# Reading a protein interface: a minibinder for cysteine dioxygenase

The target is cysteine dioxygenase from Actinomycetes, or possibly one domain of it: MSPSVRVDLAEIVRDIAADVSRWRPLVRFDETERWYTRLAVADDYEVWLLGWLPGQRTGIHDHGGSAGAFAVAQGQVREDTVDQPWSEDLPGQRVTLSRTHLSTGVTRRFDGRHVHEVVNDGPVPAVTVHAYTPALDSMSRYRLESGILALTTSERAGDDW

The starting design is a helical minibinder of 63 residues: MEDESEQRYRRLYDAALELFGGNERIAERVVEATLEYLEDNDGYELSDFDRILDLYEALRRRQ

Predicted starting complex, target first:
Amino acid sequence: MSPSVRVDLAEIVRDIAADVSRWRPLVRFDETERWYTRLAVADDYEVWLLGWLPGQRTGIHDHGGSAGAFAVAQGQVREDTVDQPWSEDLPGQRVTLSRTHLSTGVTRRFDGRHVHEVVNDGPVPAVTVHAYTPALDSMSRYRLESGILALTTSERAGDDW
Amino acid sequence: MEDESEQRYRRLYDAALELFGGNERIAERVVEATLEYLEDNDGYELSDFDRILDLYEALRRRQ
Repeated sequence: MSPSVRVDLAEIVRDIAADVSRWRPLVRFDETERWYTRLAVADDYEVWLLGWLPGQRTGIHDHGGSAGAFAVAQGQVREDTVDQPWSEDLPGQRVTLSRTHLSTGVTRRFDGRHVHEVVNDGPVPAVTVHAYTPALDSMSRYRLESGILALTTSERAGDDW
Repeated sequence: MEDESEQRYRRLYDAALELFGGNERIAERVVEATLEYLEDNDGYELSDFDRILDLYEALRRRQ
């Protein structure tokens, strides 16, 4: 098989999420915003652990060109994905969103163009594991107004995510 | 004296409070989010509330 099988972000996050001993002692929850911490940093990827109280969300964002994956370790989350094709170079473009509910054990993978929001829209705490390649260097955030994505902020590594 | 809704409210709050180490702010958030969740889902029934309460009590026991 090709060497690309050696670094499969979806497999990484799935394996961590399925092994409670690797995340339950570490996970926390914050009453004002979703909680996060970095679990690992490797040469070409990083892994994050997130804790979500009911109602907590990321806001619509991209990943600065990084590809990624995430897995649900506990509870459920909703992913709203901006449908392709979409380009920040075409201001005023109307977009549509695809909504998917993800239960414990489910994994999502995505390429560097992915724009989405993740929400704990269920009634119990959720835990997710996320990985990115290359490690996150930047992130832009968007607001959806009347079907149009509007850039609100752009952030660099070392800022709050 | 107290209505049934108020007693359910209290039970969920207490379960969440214990689950999160006495953090009243998180416990309040849990109750608010649960009520919003139930209102947003058509077909809400009292058994749905009790199921959520059971989930919080089960999570607490795994602490």

The site consists mostly of target loops. One stretch carries Phe29 and Glu31, another Leu53 and Pro54, and another Asp121 through Pro125, with helical Arg24 and the strand residue Gln74 nearby. All three binder helices touch the target.

The structures and outcomes here are all computed, with binding predicted from a model's rating of the interface and never measured. Each step mutates the incumbent, meaning the best binder so far, and is judged against it.

## Step 1: Arg25Phe

Arg25, on the binder's second helix, lies against target Glu31. With phenylalanine here the design ranks lower, and the model cannot place it reliably. An aromatic ring is probably a poorer neighbor for a carboxylate than a flexible, positive side chain is. Arg25 stays.

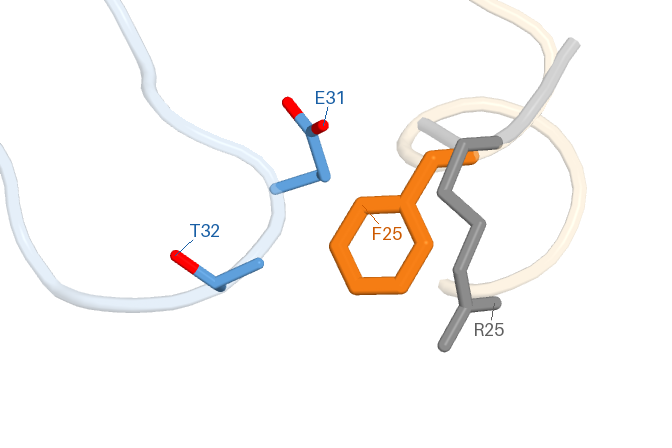
Arg25Phe laid onto the earlier pose near target Glu31 and Thr32, with the old side chain gray, the new one orange and target residues blue. These views use one predicted model apiece and draw its polar contacts as dashes; the description keeps to bonds found in a majority of the models.

## Step 2: Ala33Gly

Ala33, further along the second helix, rests its methyl group on target Pro54. Removing that group is predicted to stabilize the complex greatly, and the variant becomes the incumbent.

Gly33 only grazes Pro54, but its neighbors gain contacts: binder Ile26 with target Phe29, and binder Arg29 with target Glu31 and Leu53. Glycine usually costs a helix some stability. Here the likely compensation is that the helix can settle closer to the target.

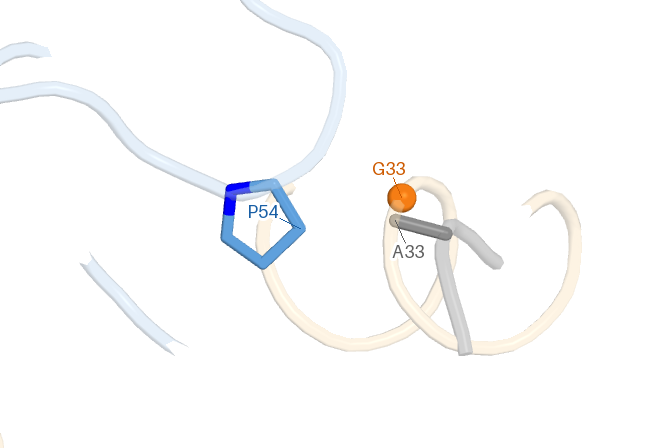
Ala33Gly beside target Pro54.

## Step 3: Arg62Glu

Arg62, at the end of the third helix, hydrogen bonds through its backbone to target Arg24. Reversing its charge leaves predicted binding essentially unchanged, so the incumbent stands.

Glu62 forms a salt bridge with Arg24, and another appears between binder Arg25 and target Glu31. Exposed ion pairs often add little, perhaps because water already serves both partners well.

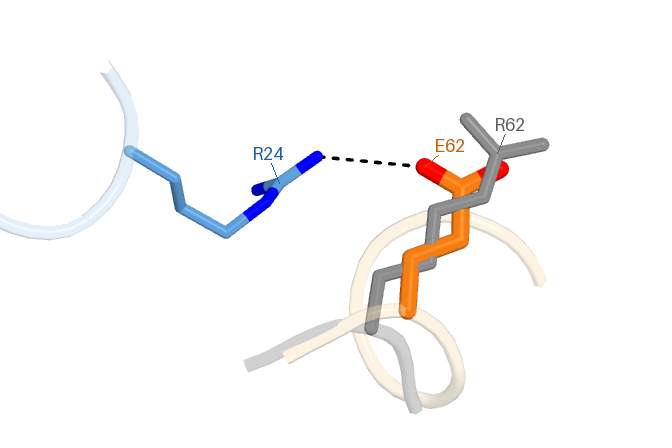
Arg62Glu beside target Arg24.

## Step 4: Ile26Arg

Ile26, on the second helix, sits against target Phe29 and Leu53. The arginine variant is far inferior by the score and is discarded. No dependable pose emerges, but the likely problem is a long, charged group facing a hydrophobic patch that cannot replace the water it would lose.

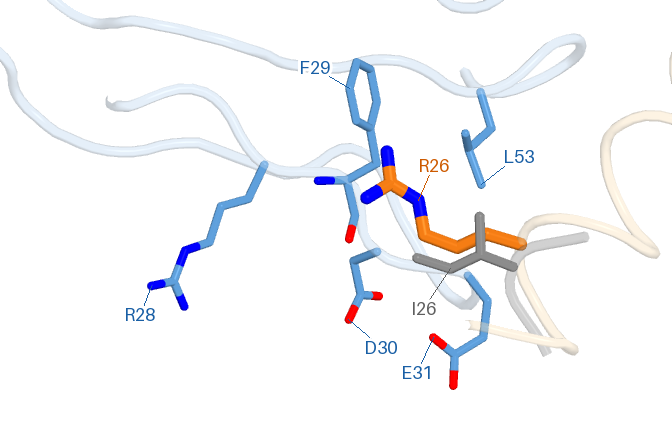
Ile26Arg laid onto the earlier pose, near target Phe29, Glu31 and Leu53.

## Step 5: Arg25Lys and Glu57Asp

Arg25 touches target Glu31, while Glu57, on the third helix, has no lasting contact with the target. Together these charge-preserving mutations improve predicted binding, and both enter the incumbent.

Lys25 still lies against Glu31, and Asp57 remains out of contact. The contacts do not explain the gain, and neither mutation can be credited alone.

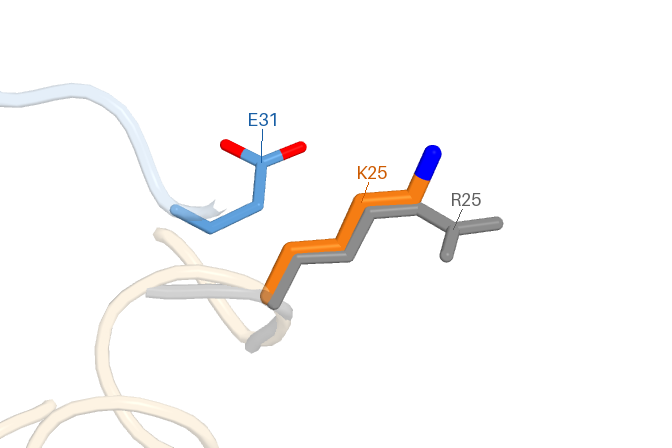
Arg25Lys beside target Glu31.

## Step 6: Ser47Glu

Ser47, early in the third helix, does not engage the target. The glutamate variant ranks about level with the incumbent and is not adopted. Glu47 finds no partner either, so its charge presumably faces solvent.

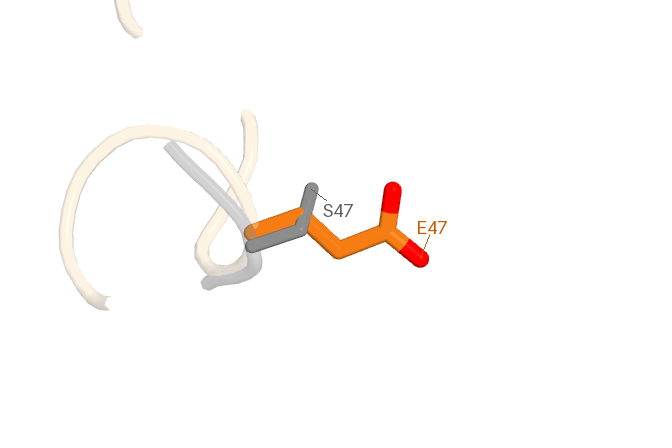
Ser47Glu, with no target residue close enough to draw.

## Step 7: Gly33Leu, Tyr37Trp, Tyr56Phe and Leu59Trp

On the second helix, Gly33 skims target Pro54 and Tyr37 covers target Gly122 and Pro123. On the third, Tyr56 lies along the target's Pro123 to Pro125 and hydrogen bonds to the Pro123 backbone, while Leu59 meets target Gln74 and Val124.

The set is predicted to destabilize the complex severely and is dropped. The model finds no convincing pose. Crowding is plausible, since three side chains grow, and Phe56 also lacks tyrosine's hydroxyl. These effects cannot be separated.

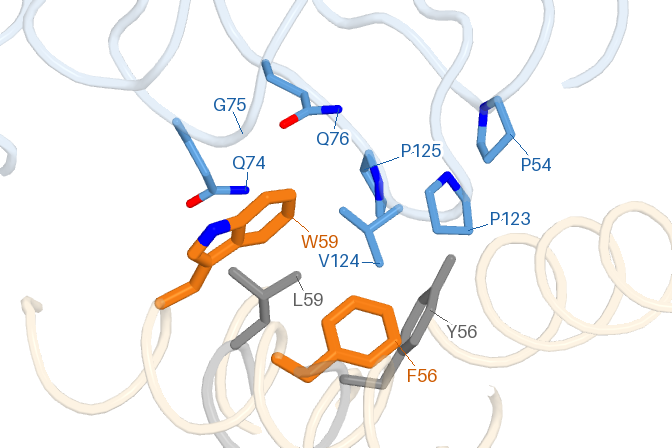
Tyr56Phe and Leu59Trp near target Gln74, Pro123, Val124 and Pro125.

## Step 8: Glu4Leu and Arg62Glu

Glu4, near the start of the first helix, is clear of the target, and Arg62 has its backbone bond to target Arg24. The pair makes no appreciable difference to the ranking and is left behind.

Leu4 stays out of contact. Glu62 keeps the backbone bond and adds a salt bridge to Arg24, again without a predicted benefit.

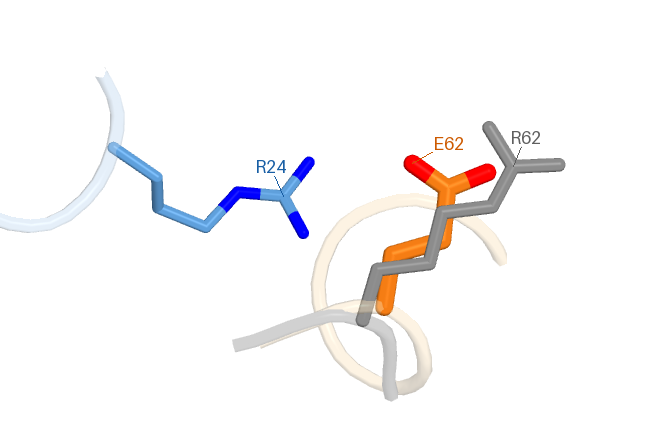
Arg62Glu next to target Arg24.

## Step 9: Ile26Met, Val30Ile, Tyr37Asn and Leu55Tyr

Ile26 touches target Phe29 and Leu53, and Val30, one turn along, also touches Leu53. Tyr37 lies over target Gly122 and Pro123, and Leu55, on the third helix, meets target Val124. Predicted binding is sharply reduced, and the incumbent holds.

Yet new contacts appear. Met26 adds target Glu31, Ile30 adds Pro54, and Asn37 hydrogen bonds to the target backbone from Asn120 to Gly122, while Tyr55 stays on Val124. Binder Asp40 and Asp42 form salt bridges with target Arg78 and Arg99. However, binder Phe20 loses Leu53, and binder Thr34 loses its hydrogen bond to the Pro123 backbone. The binder seems to have traded central fit for peripheral polar contacts.

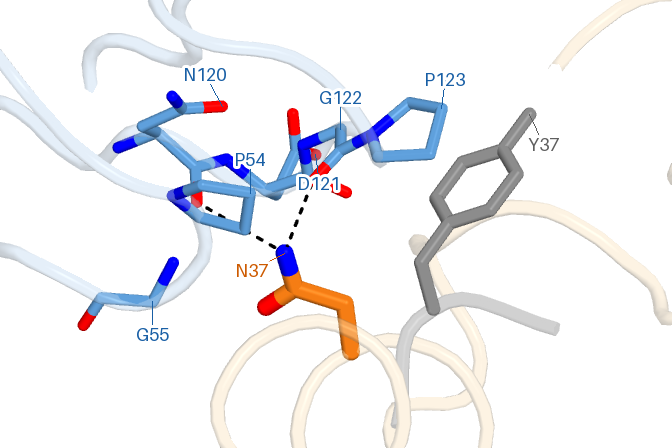
Tyr37Asn near target Asn120, Asp121, Gly122 and Pro123.

## Step 10: Leu19Trp, Ile26Val, Gly33Leu and Tyr37Trp

Leu19, on the first helix, brushes target Pro125. Ile26 contacts the target's Phe29 and Leu53, Gly33 just reaches its Pro54, and Tyr37 covers its Gly122 and Pro123. This variant ranks much lower and is rejected.

Its placement is uncertain. It shares Leu33 and Trp37 with step 7, so added bulk is again a suspect, although the other mutations may contribute.

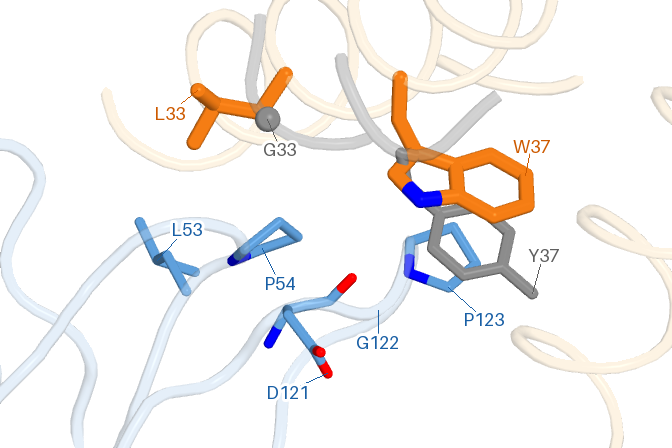
Tyr37Trp and Gly33Leu near target Leu53, Pro54, Gly122 and Pro123.

## Step 11: Gly33Leu and Leu55Asn

Gly33 is in faint contact with target Pro54, and Leu55 rests against target Val124. Changing both is predicted to weaken the complex greatly, so neither change is kept.

Again the pose is unresolved. Leucine may obstruct the close approach that glycine seems to allow, consistent with even alanine ranking below glycine. Polar Asn55 is also an unlikely match for a valine, so either could be responsible.

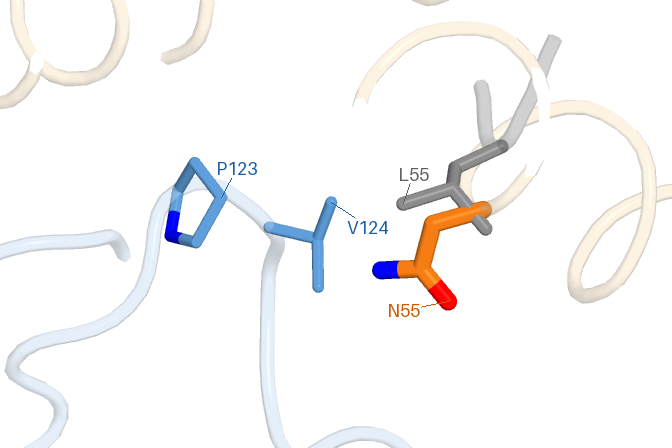
Leu55Asn near target Pro123 and Val124.

## Step 12: Phe20Pro, Val30Ile, Arg62Ile and Gln63Asn

Phe20, on the first helix, spans target Phe29, Leu53 and Pro125, and Val30 touches Leu53. Arg62 has its backbone bond to target Arg24, which the terminal Gln63 barely reaches. By the score the variant is greatly inferior, and it is set aside.

Pro20 contacts Arg24 instead of the hydrophobic patch. Ile30 keeps Leu53, Ile62 disengages, and Asn63 bonds to Arg24 through its backbone. Binder Arg29 gains a hydrogen bond to the target Glu31 backbone, while binder Thr34 loses its bond to Pro123. Replacing a central ring with helix-breaking proline is a likely cause, though it is not tested alone.

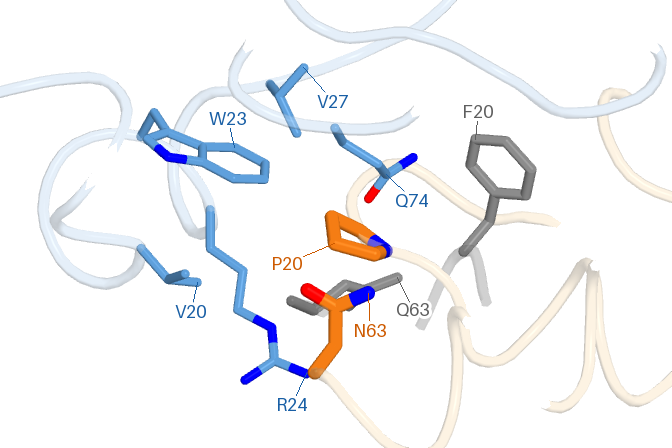
Phe20Pro and Gln63Asn, with the old binder laid onto the new pose, near target Val20, Trp23, Arg24 and Gln74.

## Step 13: Arg62Tyr

Arg62 meets target Arg24 by way of its backbone. Tyrosine in its place ranks far lower, and the incumbent is retained.

The backbone hydrogen bond survives, so the contacts do not account for the drop. A position that accepts either charge need not accept an aromatic ring.

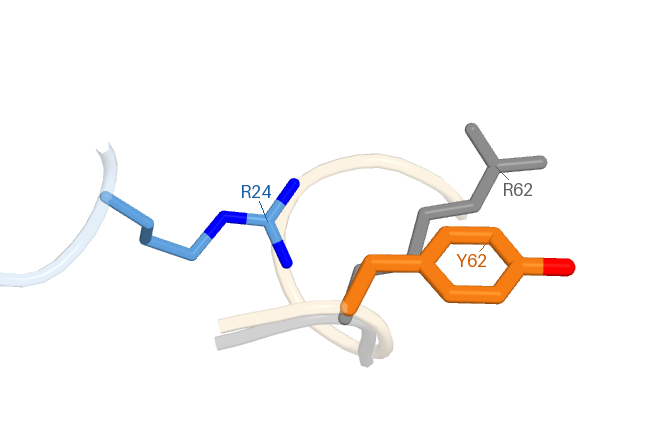
Arg62Tyr beside target Arg24.

## Step 14: Val30Ile and Tyr56Gln

Val30 contacts target Leu53. Tyr56 lines the target's Pro123, Val124 and Pro125 and hydrogen bonds to the Pro123 backbone. With both replaced, predicted binding falls steeply, and the variant is dropped.

The model cannot settle on a pose. Glutamine can hydrogen bond but lacks the flat face that suits proline rings. Ile30 may also matter: it appears in steps 9 and 12 too, always alongside other mutations.

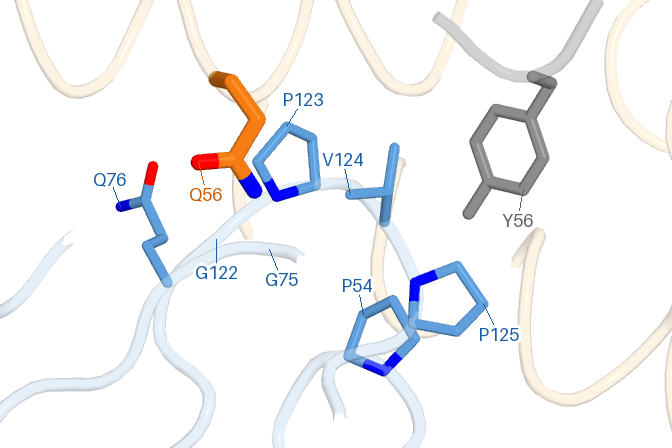
Tyr56Gln laid onto the earlier pose, near target Pro54, Pro123, Val124 and Pro125.

## Step 15: Leu19Ile

Leu19 makes only light contact with target Pro125. Its isomer isoleucine is predicted to destabilize the complex, so leucine remains.

Ile19 no longer holds that contact, and binder Val30 loses target Leu53. Branching closer to the backbone may shorten the side chain's reach and nudge the helices out of position.

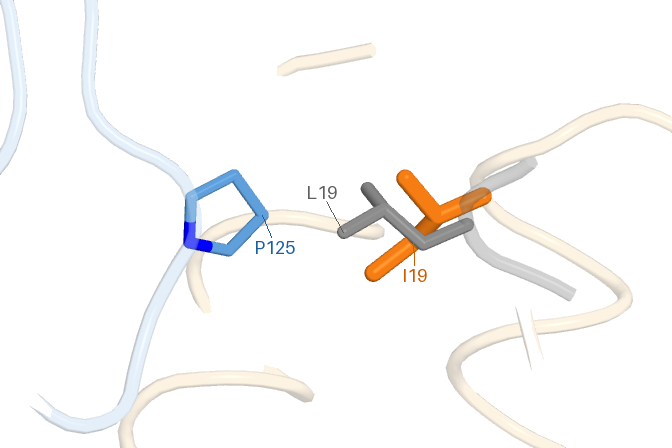
Leu19Ile near target Pro125.

## Step 16: Glu28Ala, Val30Ala, Leu55Met and Arg62Glu

Glu28, on the second helix, has no regular target partner. Val30 touches target Leu53, Leu55 touches target Val124, and Arg62 has its backbone bond to target Arg24. The combination is superior by the score and becomes the incumbent.

Ala28 is out of contact, Ala30 lightly meets Leu53 and Pro54, Met55 reaches target Pro123 as well as Val124, and Glu62 forms its salt bridge. Binder Tyr56 gives up both its packing and its hydrogen bond with Pro123, so that bond appears dispensable. Since Arg62Glu made no difference earlier, the gain may come from less bulk at 30 or methionine's reach at 55, but neither is isolated.

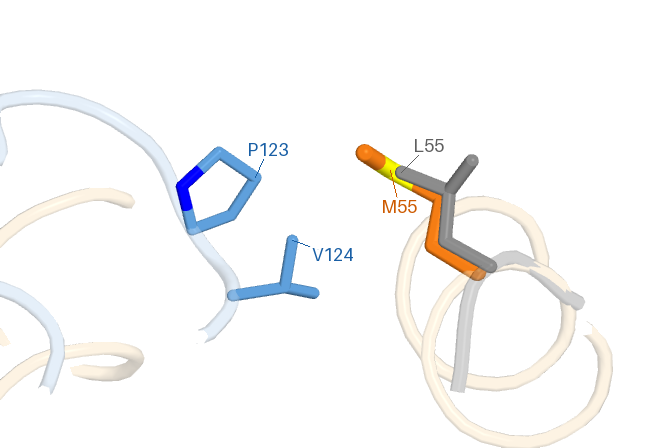
Leu55Met beside target Pro123 and Val124.

## Step 17: Glu4Leu

Glu4 still lies away from the interface. Mutated alone, it leaves predicted binding about the same, and the incumbent stays. Leu4 touches nothing on the target, in agreement with step 8.

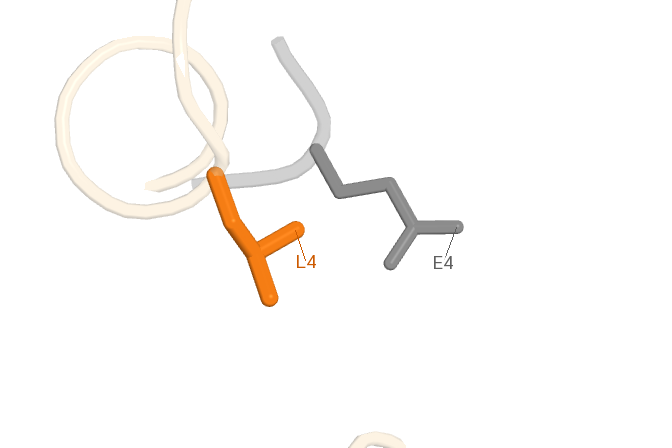
Glu4Leu, with no target residue within drawing range.

## Step 18: Leu46Pro

Leu46, at the start of the third helix, makes no persistent target contact. The proline variant ranks about equally and is not taken up. Pro46 is also off the interface, and a helix's first turn generally tolerates proline because its backbone amides lack helical partners anyway.

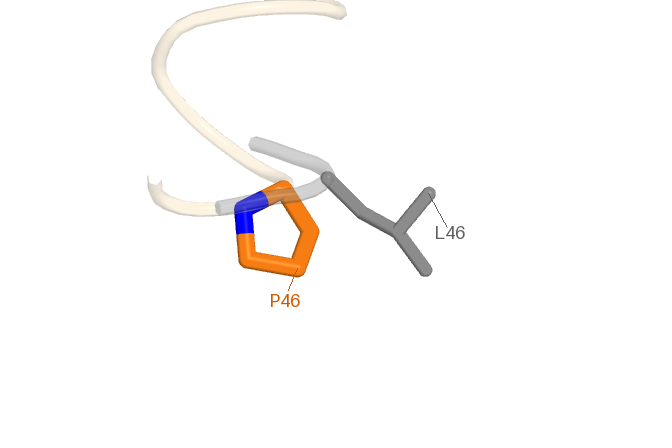
Leu46Pro, with no target residue near enough to show.

## Step 19: Leu35Met

Leu35 is on the second helix but does not engage the target. Methionine is neutral by the score, so leucine is kept. Met35 gains no contact, as expected for a conservative swap outside the interface.

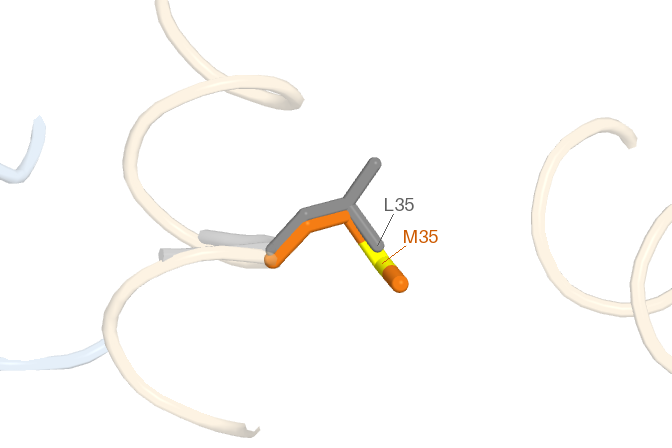
Leu35Met, with no target residue drawn nearby.

## The final design

The best design overall comes from step 16: MEDESEQRYRRLYDAALELFGGNEKIAARAVEGTLEYLEDNDGYELSDFDRILDMYDALRREQ

It carries Arg25Lys, Glu28Ala, Val30Ala, Ala33Gly, Leu55Met, Glu57Asp and Arg62Glu. It ranks far higher than the starting design, and its interface is predicted with confidence.

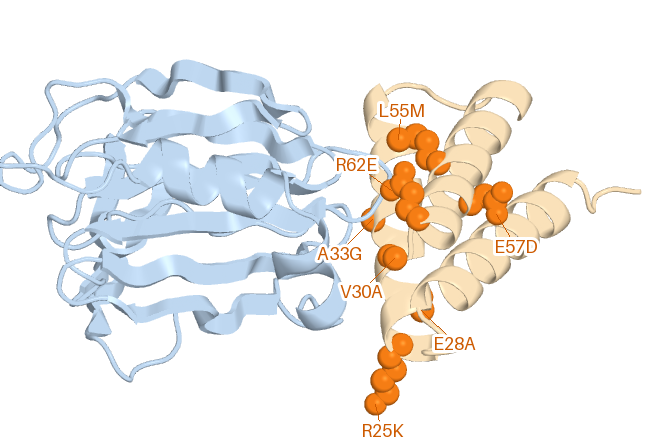
The final complex, with the target pale blue, the binder pale orange and side chains that differ from the start as orange spheres.

## What this target wants from a binder

The predictions favor a close hydrophobic fit against the target's loops. Binder Phe20 and Ile26 cover target Phe29 and Leu53, with Phe20 and Leu19 also reaching Pro125. Binder Tyr37, Ile52, Met55, Tyr56 and Leu59 surround the target's Asp121 to Pro125 loop. Aromatic rings at 20, 37 and 56 and medium-sized nonpolar chains at the other positions suit these surfaces, although many of these positions change only in combination and 52 is never varied.

Facing target Leu53 and Pro54, the predictions favor small residues: glycine at 33, the clearest single gain, and more tentatively alanine at 30. Binder Arg29 and Thr34 add hydrogen bonds to the target backbone at Pro54 and Pro123. At the rim, a flexible positive residue at 25 suits target Glu31, and either glutamate or arginine at 62 serves beside target Arg24.

The changes to avoid, on these predictions, are arginine at 26, phenylalanine at 25, tyrosine at 62, isoleucine at 19 and probably added bulk at 30 or 33. The substitutions tried at 4, 35, 46 and 47 matter little, and extra salt bridges do not appear to make up for a disturbed central fit.